# A nanobody against a lysozyme inhibitor, side chain by side chain

We start with a nanobody whose three binding loops all rest against its target, a lysozyme inhibitor from Betaproteobacteria.

Here is the nanobody: EVQLVESGGGLVQAGGSLGLSCSASGLPFRYSFFGWYRQAPGKQREFVARILTSGYTDYADTVKGRFTISRDNAKNTVYLQMNSLKPEDTAVYYCSSDDFPDDEYWGQGTLVTVSS

And here is the target: MLRIATLLLLCSLPALGNELFIGTVSRHGTQLVLTRCDAAKNRYLLVDAEGSRQPVLPSLLNAGLDPQRPTYLALFAKYDARHGRDYLIVSAVKHLEQGRSCHLPD

The two are predicted to dock like this:
């Protein structure tokens, strides 16, 4: 007699304000900046939530992003503005692809 | 205006311990990343430790297991606890924070001297 299947249910309430953000990501020292795939090319500073048990940024910082090529990034985040800066509090990466852009040429 | 002010440096014997503090103002502290760097005489500045907004920490191999970075978001202060100090830890220690699109912000430095 063997009980094998334990279904792990992710029972979390929907995070208020979490949205999908798509753009290209660039690294400036320890800062990660997402430039959104829109005509305005809005820029956002990426951070993890305070006390997060599954922070996203360490893996992005260690991903070896190539500054010579665009890197496409889709992520779920909550927008927050502080001190004249636009932040994305990241909850998850949906997709990351080096060598891909979403920005139109001039 | 962003200000980072280090304190706690001094003279300590090898094997001893010392705690550094970095008081930060003029930035959104809980959304900021912080690091400690050090520069010994005649050497380039080198990374020591870093702490992200989640509390995630990263260390240079030369200090792992001996140094601990921490942050107190309520006091806008970053700490570096240094244990098992060696003469090669002698340096000016700098607190830093990034703020894109601006350059990195740095404190004035605090001198740590470890005597044998």

Numbering runs sequentially along each chain, without an antibody scheme. All structures and outcomes here are computed predictions, and real binding may differ.

In CDR1, the binder's P28 and Y31 sit against a target patch made of D80, R82, H83 and Y87, while its F33 lies on target T30, V47 and L57. CDR2 follows the target from V47 to the helix carrying P58. In CDR3, the binder's F100 covers target strand residues around V33, and its D99 and D102 both form salt bridges with target R85. Each trial changes the running best, which for now is this nanobody.

## CDR3 and its neighbors in CDR1

Trial 1 is F100W+D102W, and predicted affinity increases. The binder's F100 touches target H28, Q31, V33, R43 and L45, whereas the tryptophan settles on V33 and R43. Binder position 102 gives up its salt bridge to target R85 and finds no lasting partner. Elsewhere, binder R50 gains a hydrogen bond to target T30. These contacts do not readily explain the gain, and we cannot credit either change alone. Both carry forward.

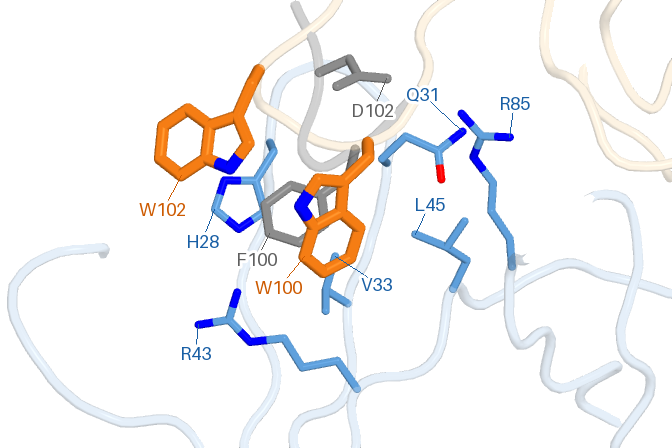
F100W+D102W, with old side chains in gray, new ones in orange, and target residues, including V33, R43 and R85, in blue. In every panel, a dashed line is a polar contact in that particular model; the discussion ignores those that don't recur across predictions.

In trial 2, P101Y is expected to hurt badly. The proline has no stable contact with the target, yet with tyrosine the nanobody can no longer be placed reliably. Perhaps proline holds the loop in shape, or the large ring lacks room.

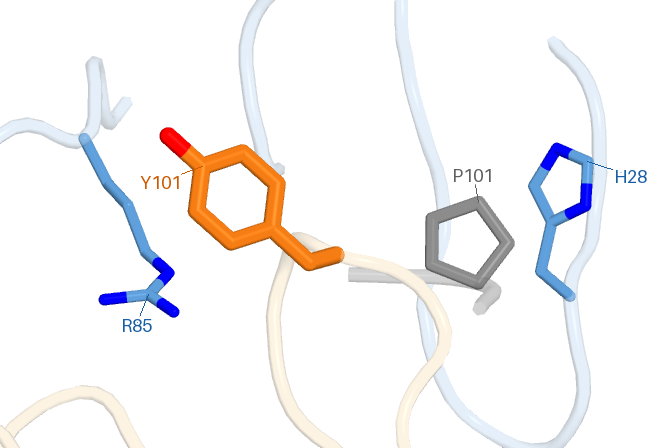
P101Y laid onto the earlier pose, beside target H28 and R85.

With F33H+D98E in trial 3, predicted affinity decreases sharply. Binder F33 rests on target T30, Q31, V47 and L57, and binder D98 hydrogen-bonds to the backbone of that same threonine. The variant has no dependable placement. A polar ring on a partly hydrophobic surface could be responsible, as could a longer acid.

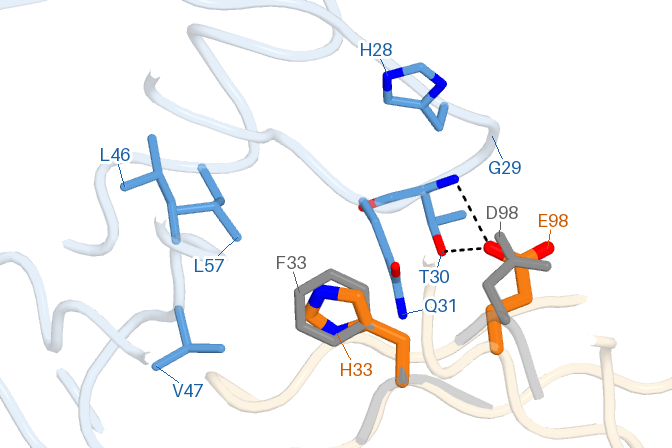
F33H+D98E, with target residues including T30, Q31, V47 and L57.

Trial 4 brings R30E+W102D, which is expected to help. Aspartate at binder position 102 restores the salt bridge to target R85. Binder position 30 trades a salt bridge with target E50 for a glancing contact with target R82, and the backbone of binder W100 gains a hydrogen bond to target R85. Placing acids near arginines plausibly explains the gain, though we cannot divide it between them. The running best now carries R30E+F100W.

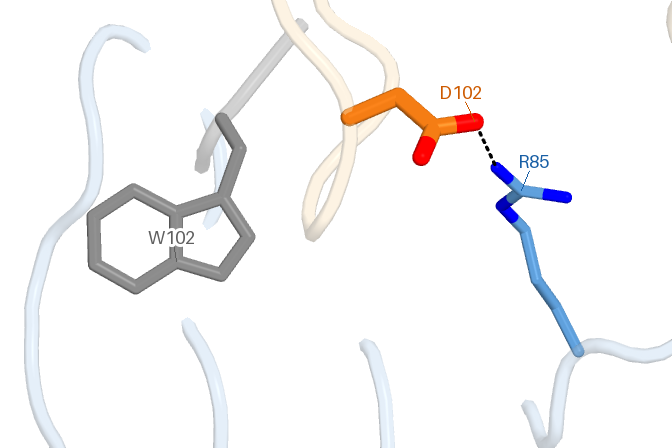
W102D beside target R85.

Next, in trial 5, comes Y31F+W100F, and predicted affinity decreases greatly. Binder Y31 hydrogen-bonds to target D80 and nestles against R82, Y87 and I89. Binder W100, in this running best, hydrogen-bonds to target H28. Phenylalanine can make neither side-chain bond, and the complex becomes uncertain. Since the starting design accommodates F100, we might suspect the missing tyrosine hydroxyl, but this pair does not isolate it.

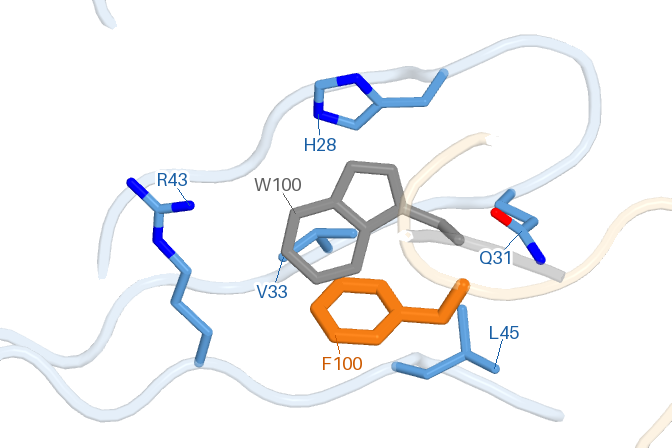
W100F among target H28, Q31, V33, R43 and L45.

P28V+F33H, our sixth trial, is expected to hurt considerably. Where the proline touches target R82, H83 and Y87, valine reaches only R82. The histidine makes hydrogen bonds to target T30 but loses the phenylalanine's contacts with Q31, V47 and L57, and binder W100 loses packing too. The new polar bonds seem a poor exchange for that buried surface.

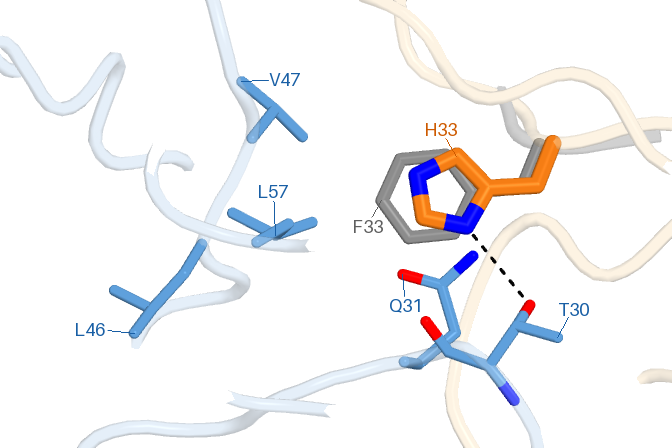
F33H near target T30, Q31, L46, V47 and L57.

Trial 7 makes a single change, D98T, and predicted affinity decreases. The aspartate hydrogen-bonds to both the side chain and backbone of target T30, whereas threonine bonds to target Q31. Further along the loop, binder D102 loses its salt bridge to target R85, which suggests that position 98 influences how the rest of CDR3 sits.

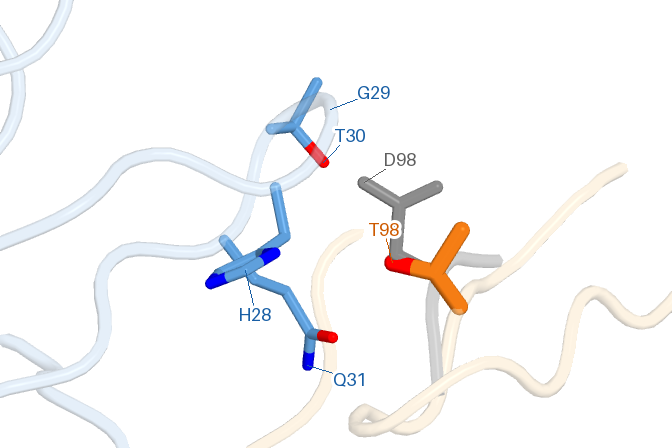
D98T beside target H28, G29, T30 and Q31.

## Across the three loops

For trial 8 we have Y31D+D102E, with a large decrease in predicted affinity. The first change removes the ring lying on target Y87 and puts an acid near target D80, where repulsion is plausible. The second lengthens the side chain paired with target R85. No reliable arrangement emerges to show us which matters more.

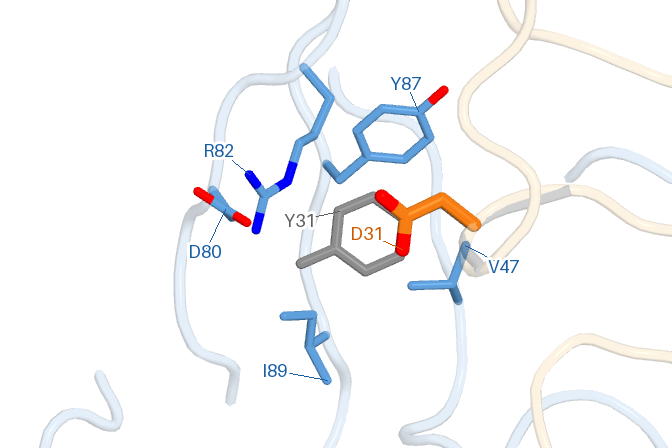
Y31D laid onto the earlier pose, among target V47, D80, R82, Y87 and I89.

Trial 9, R50H+W100Q, is expected to hurt severely. Binder R50 leans on target T30, and binder W100 spreads over target H28, V33, R43 and L45. Histidine has less reach than arginine, and glutamine lacks tryptophan's broad aromatic face. Either loss might explain why the nanobody's position becomes unclear.

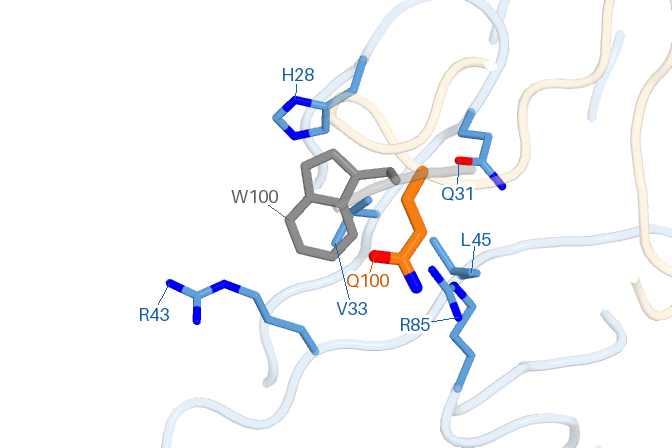
W100Q laid onto the earlier pose, with target residues including H28, V33, R43 and L45.

In trial 10, with P28L+Y56S, predicted affinity decreases steeply. Leucine replaces the compact, rigid proline beside target R82, H83 and Y87, and serine removes the CDR2 ring that covers target P58. The variant cannot be positioned with any certainty, and a poorer fit at either site could be the cause.

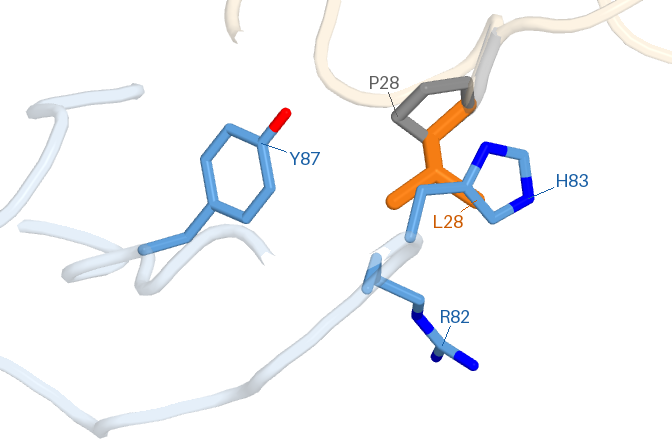
P28L laid onto the earlier pose, beside target R82, H83 and Y87.

## Around target Q31 and R85

Now take D99N, trial 11, where predicted affinity increases. The aspartate forms a salt bridge with target R85. Asparagine, nearly the same shape but neutral, hydrogen-bonds to that arginine and adds backbone hydrogen bonds to target Q31 and R85. Binder D98 lets go of target T30, and binder L52 of target L61. A better-seated backbone may outweigh those losses, especially with binder D102 still supplying a negative charge. D99N joins the running best.

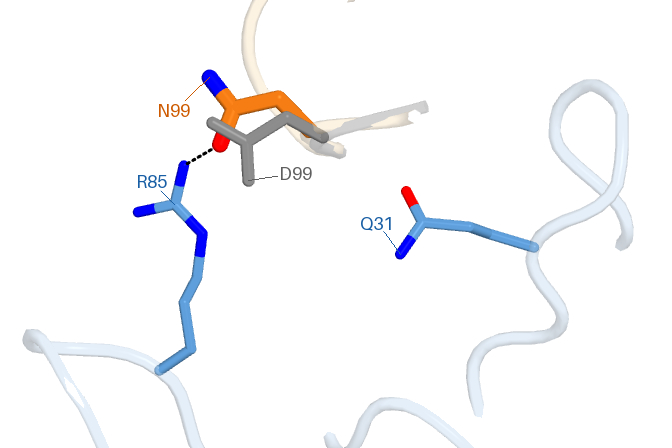
D99N beside target Q31 and R85.

One position earlier, D98I in trial 12 is expected to hurt a great deal. Aspartate and isoleucine both touch target Q31, but the neighbors rearrange around target R85. Binder N99 loses its backbone bond to it, P101 its packing and D102 its salt bridge, while binder D103 pairs with it instead. As with threonine, a side chain branched close to the backbone seems to disturb the loop.

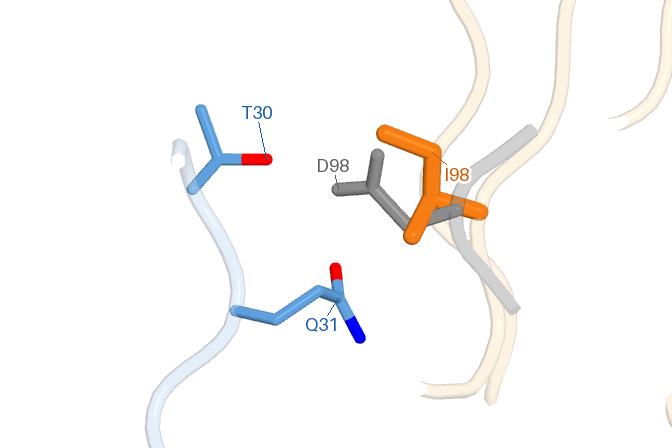
D98I beside target T30 and Q31.

Trial 13 combines Y31I+N99K, and predicted affinity decreases sharply. Isoleucine has neither the flat ring nor the hydroxyl that tyrosine offers target D80 and its neighbors. Lysine puts a positive charge where asparagine bonds to target R85. Both are plausible costs, but the modelled complex is too uncertain to separate them.

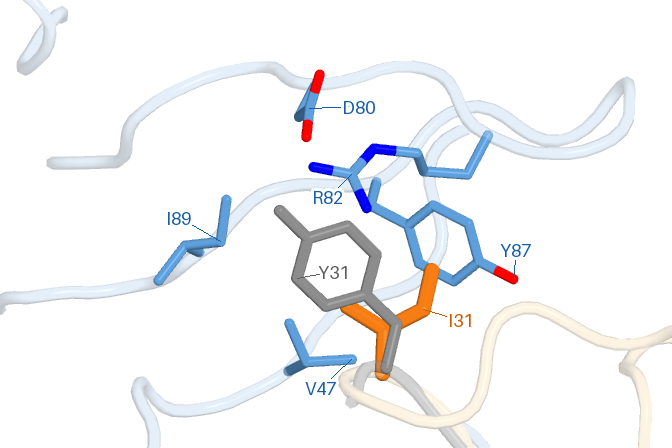
Y31I laid onto the earlier pose, among target V47, D80, R82, Y87 and I89.

What about N99G, in trial 14? It is expected to hurt badly. The asparagine's hydrogen bonds to target Q31 and R85 disappear, and glycine only grazes the arginine. Binder W100 also loses its backbone bond to target Q31, and binder P101 slips off target R85. Glycine's flexibility may loosen this whole stretch.

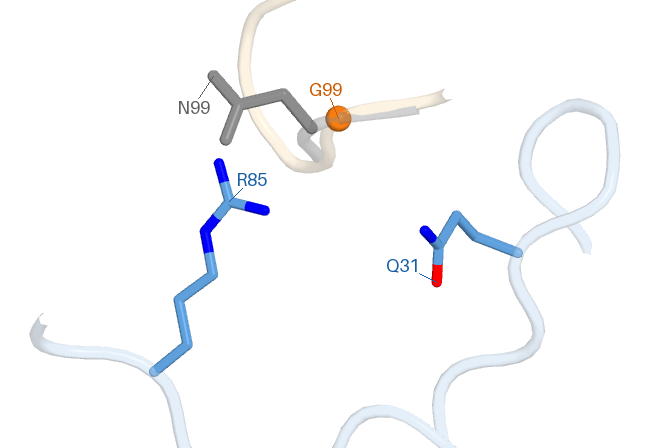
N99G beside target Q31 and R85.

We stay at that position for trial 15, N99R, and see a large decrease in predicted affinity. A small, neutral partner for target Q31 and R85 gives way to a long, positive one, and the nanobody finds no clear placement. Crowding and repulsion from the target's arginine are both reasonable guesses.

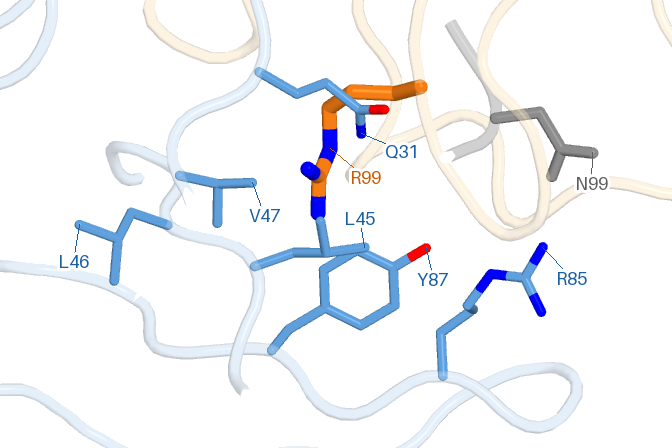
N99R laid onto the earlier pose, with target residues including Q31, R85 and Y87.

## The rings of the interface

With Y56F in trial 16, predicted affinity is essentially unchanged. Either ring rests on target P58, so the hydroxyl appears to contribute little here. The running best keeps its tyrosine.

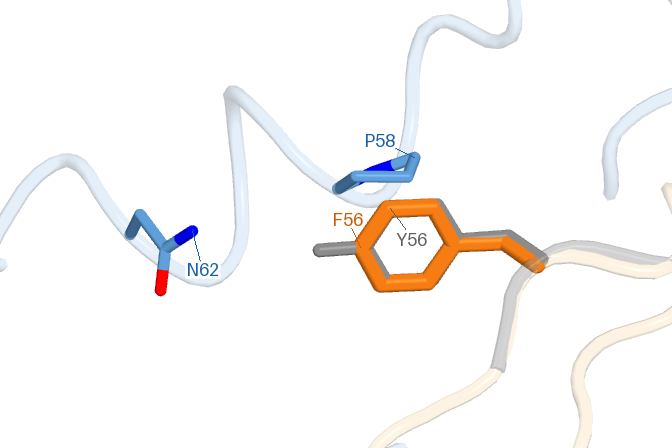
Y56F beside target P58 and N62.

Trial 17 is W100F+D102E, which is expected to hurt greatly. Phenylalanine keeps the backbone bond to target Q31, but leaves target H28 and V33 and leans on R85. Glutamate abandons the salt bridge with that arginine and merely brushes target R43, while binder F33, D98 and N99 each lose a contact. Both changes look conservative, yet together they seem to shift CDR3.

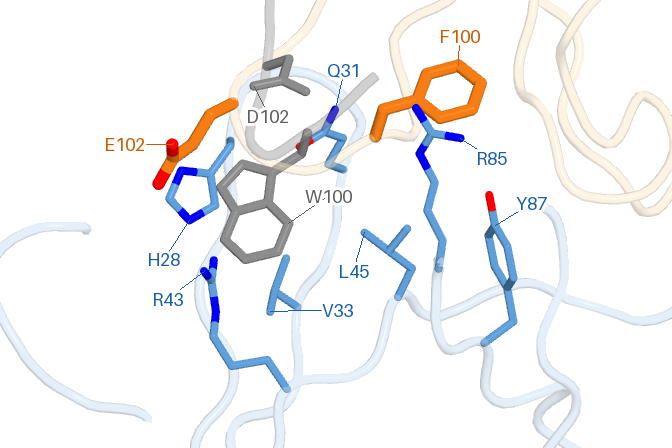
W100F+D102E, with target residues including H28, V33, R43 and R85.

Over in CDR1, trial 18 makes P28R, and predicted affinity decreases heavily. The proline fits against target R82, H83 and Y87, whereas arginine leaves us without a trustworthy complex. Like charge near target R82 may contribute, though the valine and leucine variants also fare poorly, so losing proline's shape could be the shared problem.

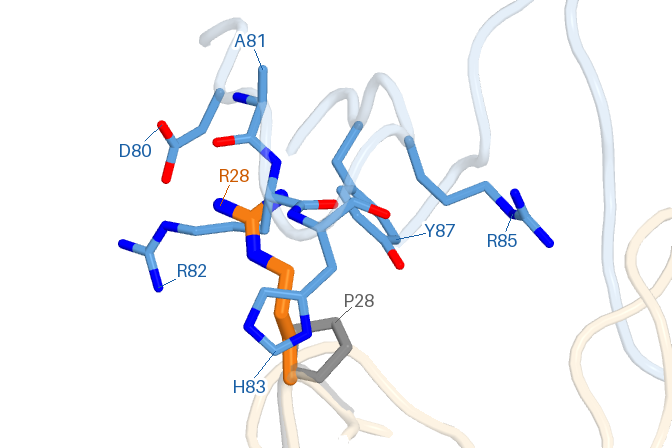
P28R laid onto the earlier pose, with target residues including R82, H83 and Y87.

In trial 19, Y31W is expected to hurt severely. Tyrosine lies among target R82, Y87 and I89 and bonds to target D80, while with tryptophan the nanobody's position is in doubt. An aromatic ring alone is apparently not enough, and the site seems to select for tyrosine's size and hydroxyl.

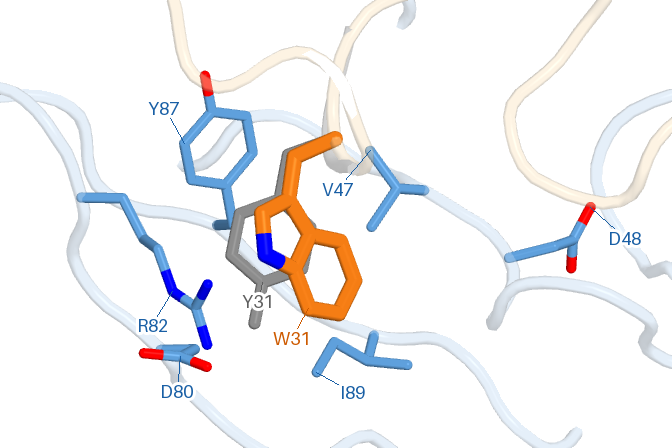
Y31W, with target residues including D80, R82, Y87 and I89.

## The interface as a whole

Our best design overall carries R30E+F100W+D99N. Its predicted affinity is far higher than that of the starting nanobody, and its interface is modelled with confidence.

Here is its sequence: EVQLVESGGGLVQAGGSLGLSCSASGLPFEYSFFGWYRQAPGKQREFVARILTSGYTDYADTVKGRFTISRDNAKNTVYLQMNSLKPEDTAVYYCSSDNWPDDEYWGQGTLVTVSS

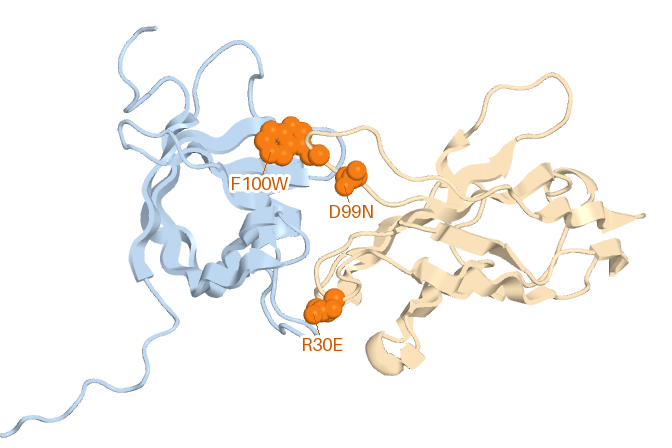
The whole final complex, with the target in pale blue, the binder in pale orange, and the side chains that differ from the start as orange spheres.

So what does this target want? In CDR1, the predictions favor tyrosine at binder position 31, bonded to target D80, with a compact proline at 28 and a hydrophobic phenylalanine at 33 over target V47 and L57. Glutamate at binder position 30 forms a salt bridge with target R82 in the final model, although it is never tested alone. In CDR2, either tyrosine or phenylalanine at 56 suits target P58.

In CDR3, they favor a loop fitted around target Q31 and R85. That means aspartate at binder position 98, a neutral, hydrogen-bonding asparagine at 99 and proline at 101. Paired changes also point to a broad tryptophan at 100 and a short acid at 102.

The predictions warn against threonine or isoleucine at binder position 98, glycine or a long positive side chain at 99, and replacing Y31 or either of those prolines. Even a similar-looking side chain deserves caution, because one change can cost its neighbors their contacts.